Student: A glutamate on one helix of the target sits among several antibody loops. What are these proteins?

Tutor: The target is a PadR N-terminal domain-containing transcription regulator from Bacillota, and the binder is an antibody Fv. All structures and outcomes here are model predictions, untested by experiment.

Student: Here is the target: MYFEGSELMNSQLKKGMLEYCVLATLRTSDSYGYQIIKDTSGVIDLSDSTLYPILKRLEKQEAIESYSVEHNGRLRKYYHLTETGLADIQGFLDDWQQVMTVYDYIKGAN

And the starting design: VH: QVQLVQSGAEVKKPGASVKVSCKAFGYTSTNLVIHWVRQAPGQGLEWVGWILMNKGQTRYAQKFQGRVTMTRDTSISTAYMELSRLRSDDTAVYYCARLDKQAVRASSSWGQGTMVTVSS VL: DIQMTQSPSSVSASVGDRVTIACQASQYIYYHLNWYQQRPGKAPQLLIYKASLLKSGVPSRFSGSGSGTDFTLTINSLQPEDFATYYCQQSYELRRTFGGGTKLEIK

Backbone model:
Amino acid sequence: MYFEGSELMNSQLKKGMLEYCVLATLRTSDSYGYQIIKDTSGVIDLSDSTLYPILKRLEKQEAIESYSVEHNGRLRKYYHLTETGLADIQGFLDDWQQVMTVYDYIKGAN
Amino acid sequence: QVQLVQSGAEVKKPGASVKVSCKAFGYTSTNLVIHWVRQAPGQGLEWVGWILMNKGQTRYAQKFQGRVTMTRDTSISTAYMELSRLRSDDTAVYYCARLDKQAVRASSSWGQGTMVTVSS
Amino acid sequence: DIQMTQSPSSVSASVGDRVTIACQASQYIYYHLNWYQQRPGKAPQLLIYKASLLKSGVPSRFSGSGSGTDFTLTINSLQPEDFATYYCQQSYELRRTFGGGTKLEIK
């Protein structure tokens, strides 16, 4: 499978995009690890080993907060998007608009 | 926990500018969004804009675009709102506020308000 | 912009009454709706967040309900100190918008 272009994507670009996808899933409601993976599966591929470091970084940056809820005798860790995280999403969308302008220039004559 | 303390009342003539300060106390992070909201006498609350303290990123309500500038000085944990080309209908109490989107501990802190009066 | 329509604009009620205030969003905002109380001459104070959760220290006679576009603040057994203006505010977007307010007058 070394011929697939998606596996050769720049890892730094992919990591940055994954973090914003995680933030975006939390915009509508608080969520937990399994549900975040499920909700992002249609856009980008996430594993437990990739997701957990992302959540830790986002929490350190105060873009998300976590809390525990008891469910069937076990604690489940939920994550919630902060105002800082919401501002980070907006900043990404603004930056991406500029990327799209450059893309259009490269793609199109004139 | 977070306390917001604003600068004092101001009286201005039409055409002038005003700069209101908002100092934040009791937080350890520069990752804070400060909202500015105004209230004309006898009227409702009107959102003016926000600033992200650590990056200085801003957004303004369309009505104020071109007349308002929000800045900050992270070294003294202070946000500023400057409104230019003042008109009599800019007479209002201007609040800074933390309107956190918290899941577990609701947090909302408003400054005491700064009365800005615009009259000839 | 998400417009917040609040009704009624004013209510006159007696101590002990049940009062209900409605708030309607111009688009789906899930549960991202806050309620504020503003006493005369004071800054607004948060009562309810996430549509239905009471802020610490808020009396249990206050309750919030609703999701999506239609939300309700209810005060059960109105007290004299509840004289204030009440605002709903969407928190779905970082650019906040408020309802027009409901002034509650106690007879």

Tutor: Numbering runs sequentially along each chain. Binder residues carry HC or LC, for heavy or light chain; the rest are the target's. Each round is compared with the current lead, initially the starting design.

Student: What does LC R96K do in CDR-L3?

Tutor: It is predicted to bind more tightly and becomes the current lead. Both arginine and lysine form a salt bridge with Glu83, that helical glutamate. Lysine's smaller charged group may fit better, though the contacts don't establish why.

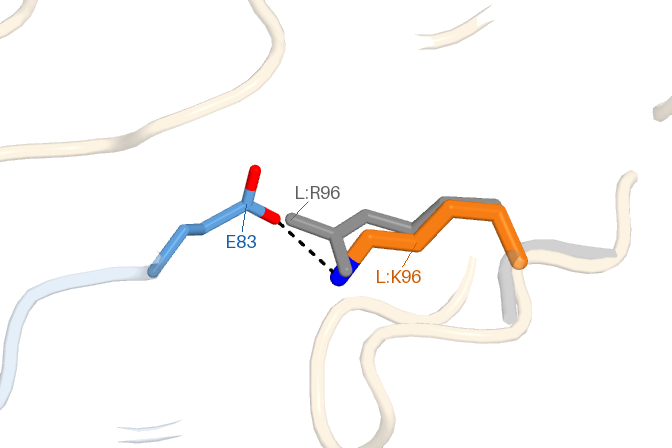
LC R96K beside Glu83, with the old side chain gray, the new one orange and the target blue. Dashes in these pictures mark polar contacts in a single prediction; the text follows the consensus of the predictions, so the two can differ.

Student: And HC L52S, in CDR-H2?

Tutor: Predicted affinity is about the same, so leucine stays. Serine gives up most of the packing on Ala87, and hydrogen bonds from HC Gln102 to Glu65 and LC His32 to Arg27 disappear. A new one between HC Asn54 and Asp88 may compensate.

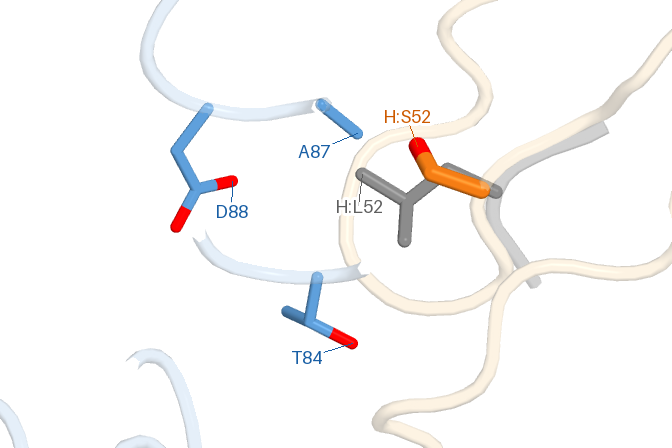
HC L52S with Thr84, Ala87 and Asp88.

Student: What about LC E93S, in CDR-L3?

Tutor: It underperforms in silico. Glutamate only grazes Arg27 and Leu86, and serine makes no lasting contact. HC Gln102 also loses its bond to Glu65, but the cause remains unclear.

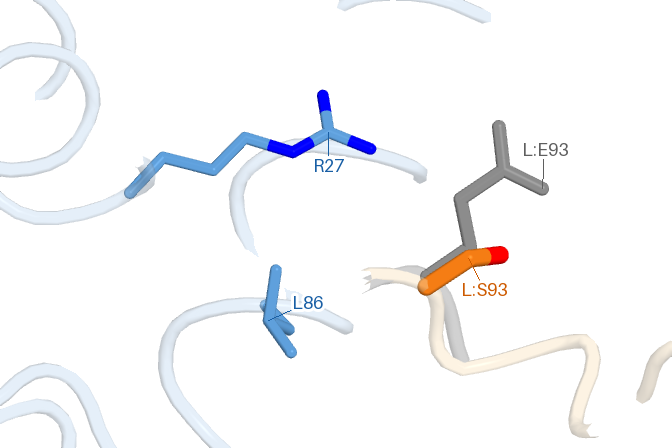
LC E93S near Arg27 and Leu86.

Student: How does HC D100E fare in CDR-H3?

Tutor: It is expected to reduce affinity. Aspartate hydrogen-bonds to the backbone of Glu83, whereas glutamate only rests against that residue. The extra methylene probably spoils the bond while keeping a negative charge nearby.

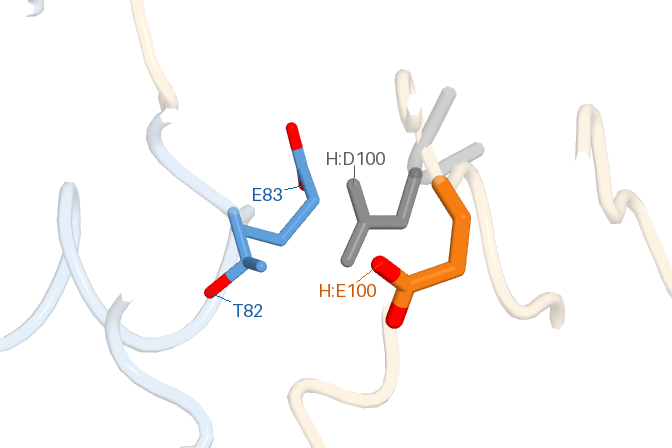
HC D100E with Thr82 and Glu83.

Student: And LC Y92W, in CDR-L3?

Tutor: It is predicted to be tolerated, without displacing the current lead. Tyrosine skims Arg27, Thr28 and Leu86; tryptophan packs against Arg27 and bonds to it through its own backbone. Lost packing of HC Trp50 on Ala87 and HC Arg59 on Gln90 may cancel that gain.

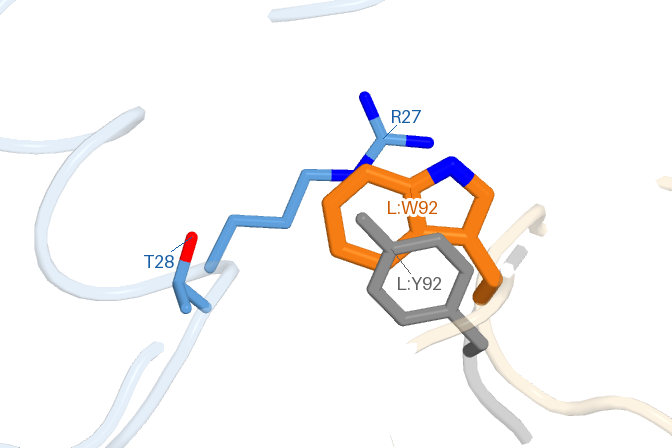
LC Y92W beside Arg27 and Thr28.

Student: What happens with LC H32N, in CDR-L1?

Tutor: The variant is predicted to bind more weakly. Histidine hydrogen-bonds to the backbone of Arg27 and Thr28, which the shorter asparagine seems unable to reach properly. Neighbouring LC Tyr31 also lets go of Ser29 and Asp30, and HC Leu52 of Ala87.

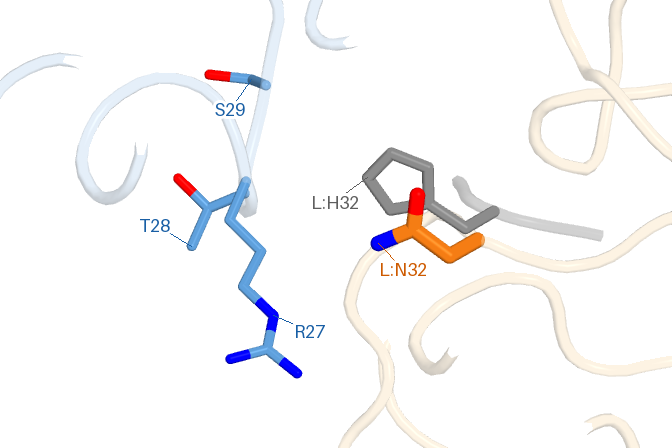
LC H32N with Arg27, Thr28 and Ser29.

Student: And HC S29I, in CDR-H1?

Tutor: It comes out level in silico, so serine remains. Isoleucine has no hydroxyl and loses the hydrogen bond to Glu62, suggesting that this bond contributes little.

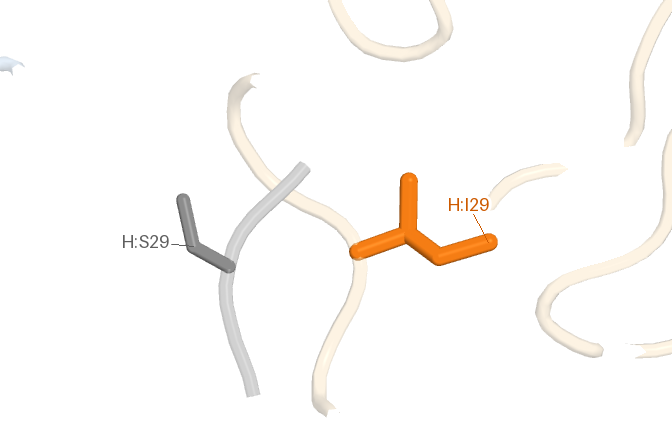
HC S29I, with the old binder laid onto the new pose.

Student: What about LC K50V, in CDR-L2?

Tutor: That mutation is predicted to be damaging. Lysine forms a salt bridge with Asp30, while the short, neutral valine finds no stable partner. Losing the charge pair is the likely cause, although HC contacts with Glu62 and Glu65 go too.

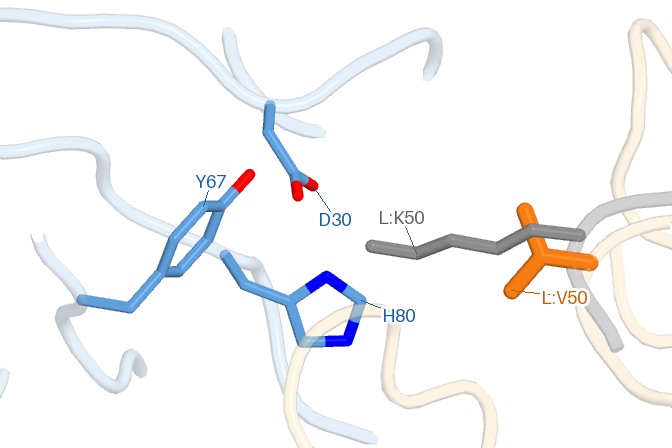
LC K50V with Asp30, Tyr67 and His80.

Student: How does HC L32Y fare in CDR-H1?

Tutor: It outperforms the current lead in silico and is carried forward. The contacts don't explain this: both residues merely brush Thr84, and HC Gln102 loses its bond to Glu65.

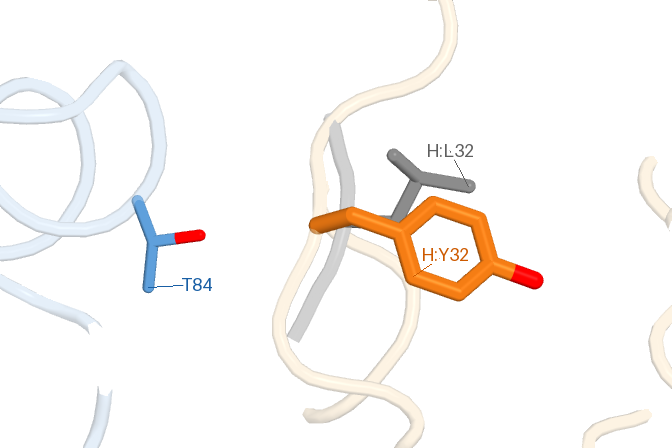
HC L32Y near Thr84.

Student: What does LC H32N do on this background?

Tutor: It is predicted to bind much more weakly. The bonds to the Arg27 and Thr28 backbone vanish again, along with close packing on Thr28 and the hold of LC Tyr31 on Ser29 and Asp30. Being polar is apparently not enough to replace the histidine ring.

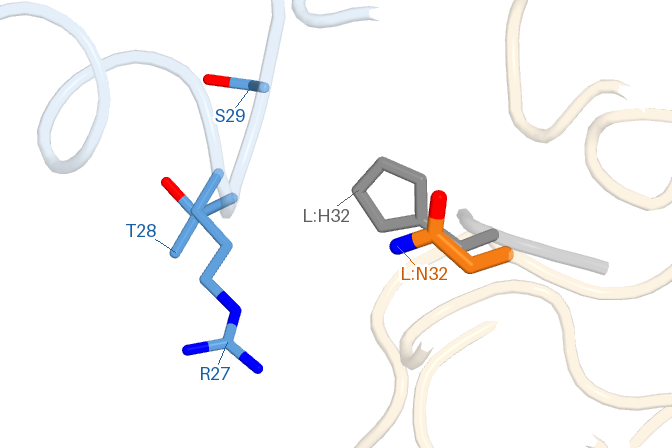
LC H32N beside Arg27, Thr28 and Ser29.

Student: And HC A103Q, in CDR-H3?

Tutor: Affinity is expected to fall. Alanine nestles against Tyr67 and His80 while its backbone bonds to Glu65. Glutamine keeps none of this, perhaps because it is too large for the space.

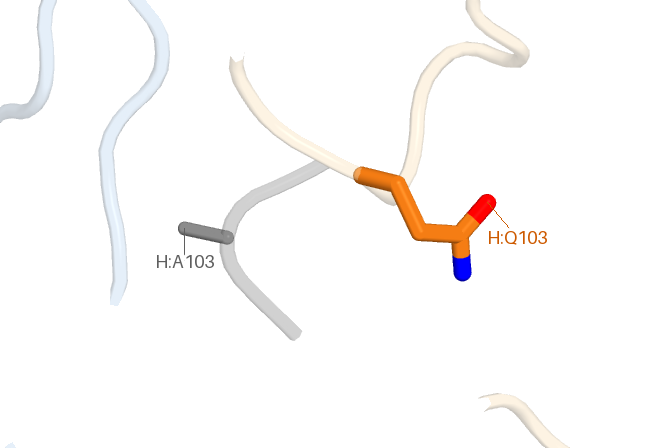
HC A103Q, with the old binder superimposed on the new pose.

Student: What about LC K96R, restoring arginine?

Tutor: It underperforms in silico, so lysine stays. The salt bridge with Glu83 persists either way. As in the first round, something beyond charge, possibly shape, seems to matter.

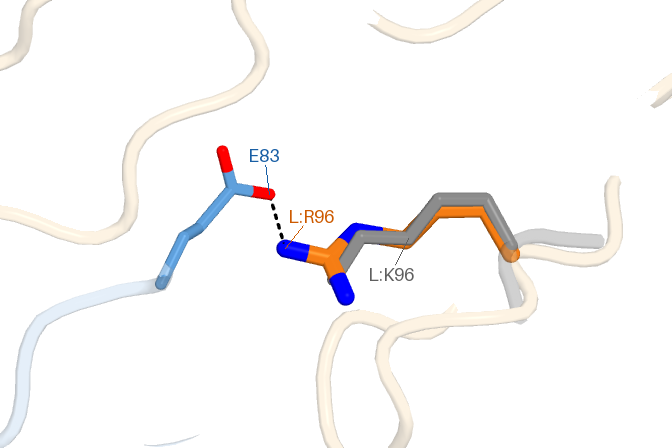
LC K96R beside Glu83.

Student: What happens with HC L99S, in CDR-H3?

Tutor: It is predicted to be advantageous and joins the current lead. Leucine hardly meets Glu83, whereas serine settles against it; a small polar residue plausibly suits that charged neighbour better. HC Asp100 also no longer holds its like charge close to Glu83. Elsewhere, HC Tyr27 bonds to Glu62, HC Gln57 bonds to the Ala87 backbone and HC Lys101 meets Glu65, while HC Val104 leaves Tyr67.

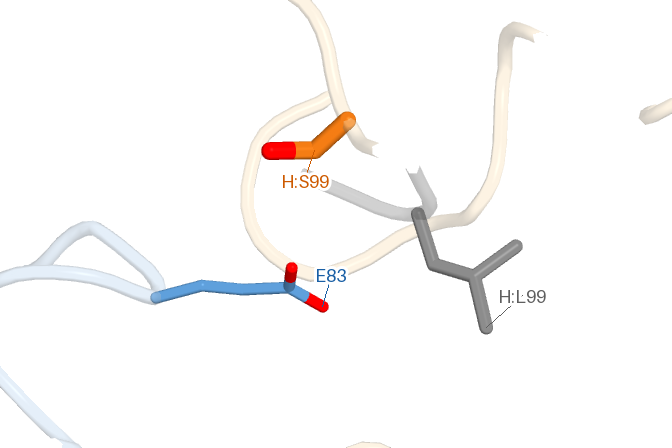
HC L99S beside Glu83.

Student: And LC Y31G, in CDR-L1?

Tutor: Predicted binding hardly changes, and tyrosine is retained. Glycine loses the packing on Ser29 and hydrogen bonding to Asp30, and LC Lys50 loses its bond to His80. Even a well-connected residue can apparently be dispensable.

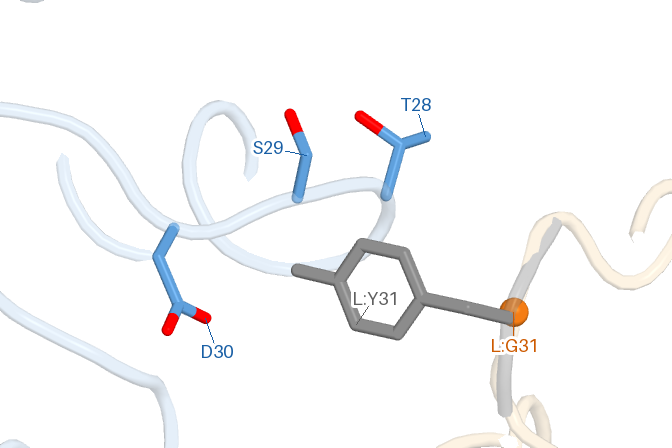
LC Y31G with Thr28, Ser29 and Asp30.

Student: How does HC R105G fare in CDR-H3?

Tutor: It is predicted to be severely damaging. Arginine lies along Leu81, Thr82, Glu83 and Leu86 and bonds to the Arg27 backbone; glycine offers only a backbone bond to Glu83. The pose shifts, and CDR-H1 loses bonds to Glu62 and Thr84 while other contacts form. The long side chain probably anchors the binder's orientation.

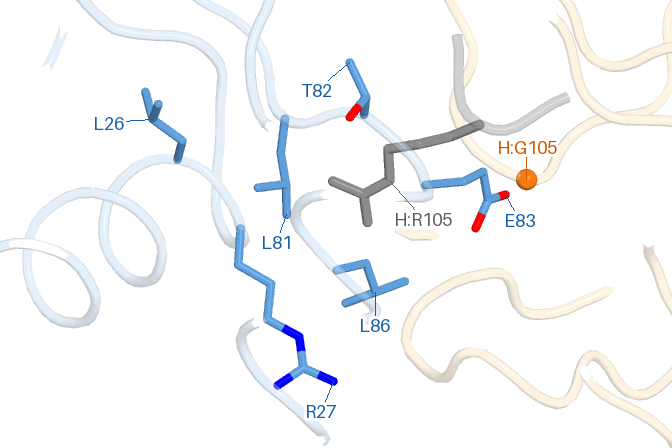
HC R105G with Arg27, Leu81, Thr82, Glu83 and Leu86.

Student: And its neighbour, HC V104G?

Tutor: It is expected to enhance affinity and is kept. Valine presses on His80, which glycine scarcely reaches, but HC Gln102 now packs against Glu65 and hydrogen-bonds with it and the Ser66 backbone. Glycine's flexibility may let the loop settle along this strand. That seems to outweigh HC Lys101 leaving Glu65, and HC Arg105 and LC His32 losing their bonds to Arg27.

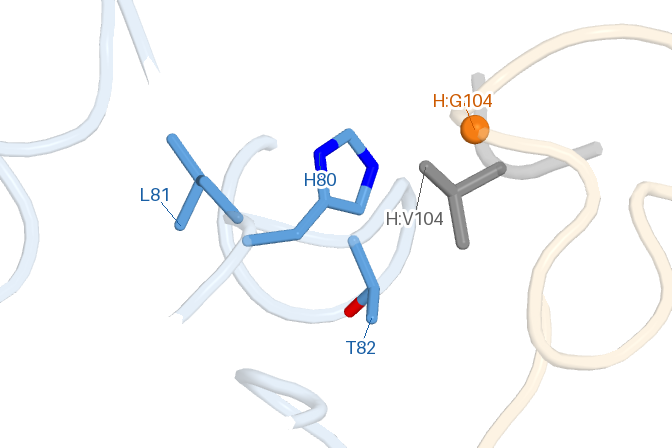
HC V104G with His80, Leu81 and Thr82.

Student: What about LC L94R, in CDR-L3?

Tutor: It underperforms by a wide margin in silico. Leucine covers a helical patch formed by Glu83, Leu86 and Ala87; arginine instead packs against Gln90 and bonds to it. Neither that nor a new bond from LC Lys50 to His80 appears to repay the lost nonpolar packing.

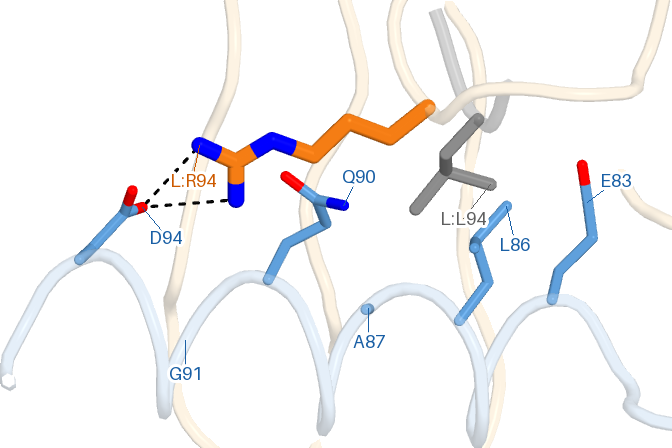
LC L94R with Glu83, Leu86, Ala87 and Gln90.

Student: And LC Y92L, in the same loop?

Tutor: It is predicted to be neutral, leaving the current lead unchanged. Leucine packs against Thr28, which tyrosine only skims, and LC His32 does so too. As with tryptophan, closer contact here brings no clear computed benefit.

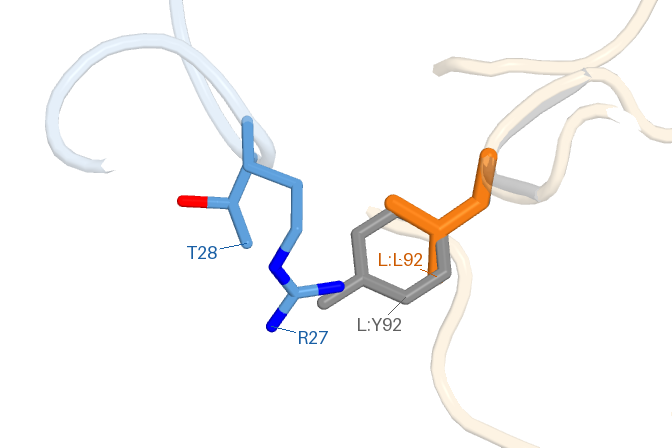
LC Y92L beside Arg27 and Thr28.

Student: Which design ranks highest overall?

Tutor: The one carrying LC R96K + HC L32Y + HC L99S + HC V104G, which is predicted to bind far more tightly than the start. Its sequence is: VH: QVQLVQSGAEVKKPGASVKVSCKAFGYTSTNYVIHWVRQAPGQGLEWVGWILMNKGQTRYAQKFQGRVTMTRDTSISTAYMELSRLRSDDTAVYYCARSDKQAGRASSSWGQGTMVTVSS VL: DIQMTQSPSSVSASVGDRVTIACQASQYIYYHLNWYQQRPGKAPQLLIYKASLLKSGVPSRFSGSGSGTDFTLTINSLQPEDFATYYCQQSYELRKTFGGGTKLEIK

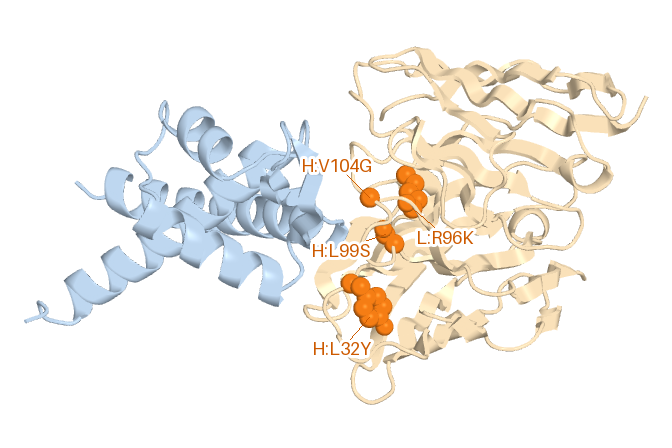
The final complex, with the target pale blue, the binder pale orange and side chains that differ from the start as orange spheres.

Student: So what does this target want from a binder?

Tutor: The predictions favor a close fit around Glu83: lysine over arginine at LC 96, a small serine at HC 99, and aspartate over glutamate at HC 100. The long side chain of HC Arg105 and the nonpolar LC Leu94 appear to anchor the binder on that same helix. At the nearby target loop, they favor LC His32 bonding to the Thr28 backbone and a positive LC Lys50 facing Asp30.

Beside the target's strands, small residues do best in silico, alanine at HC 103 and glycine at HC 104. Tyrosine is preferred at HC 32 for unclear reasons, while HC 29, HC 52, LC 31 and LC 92 tolerate the substitutions tried. Above all, the predictions argue against removing the HC Arg105 side chain, shortening LC His32 to asparagine, or trading LC Leu94 for a charged arginine.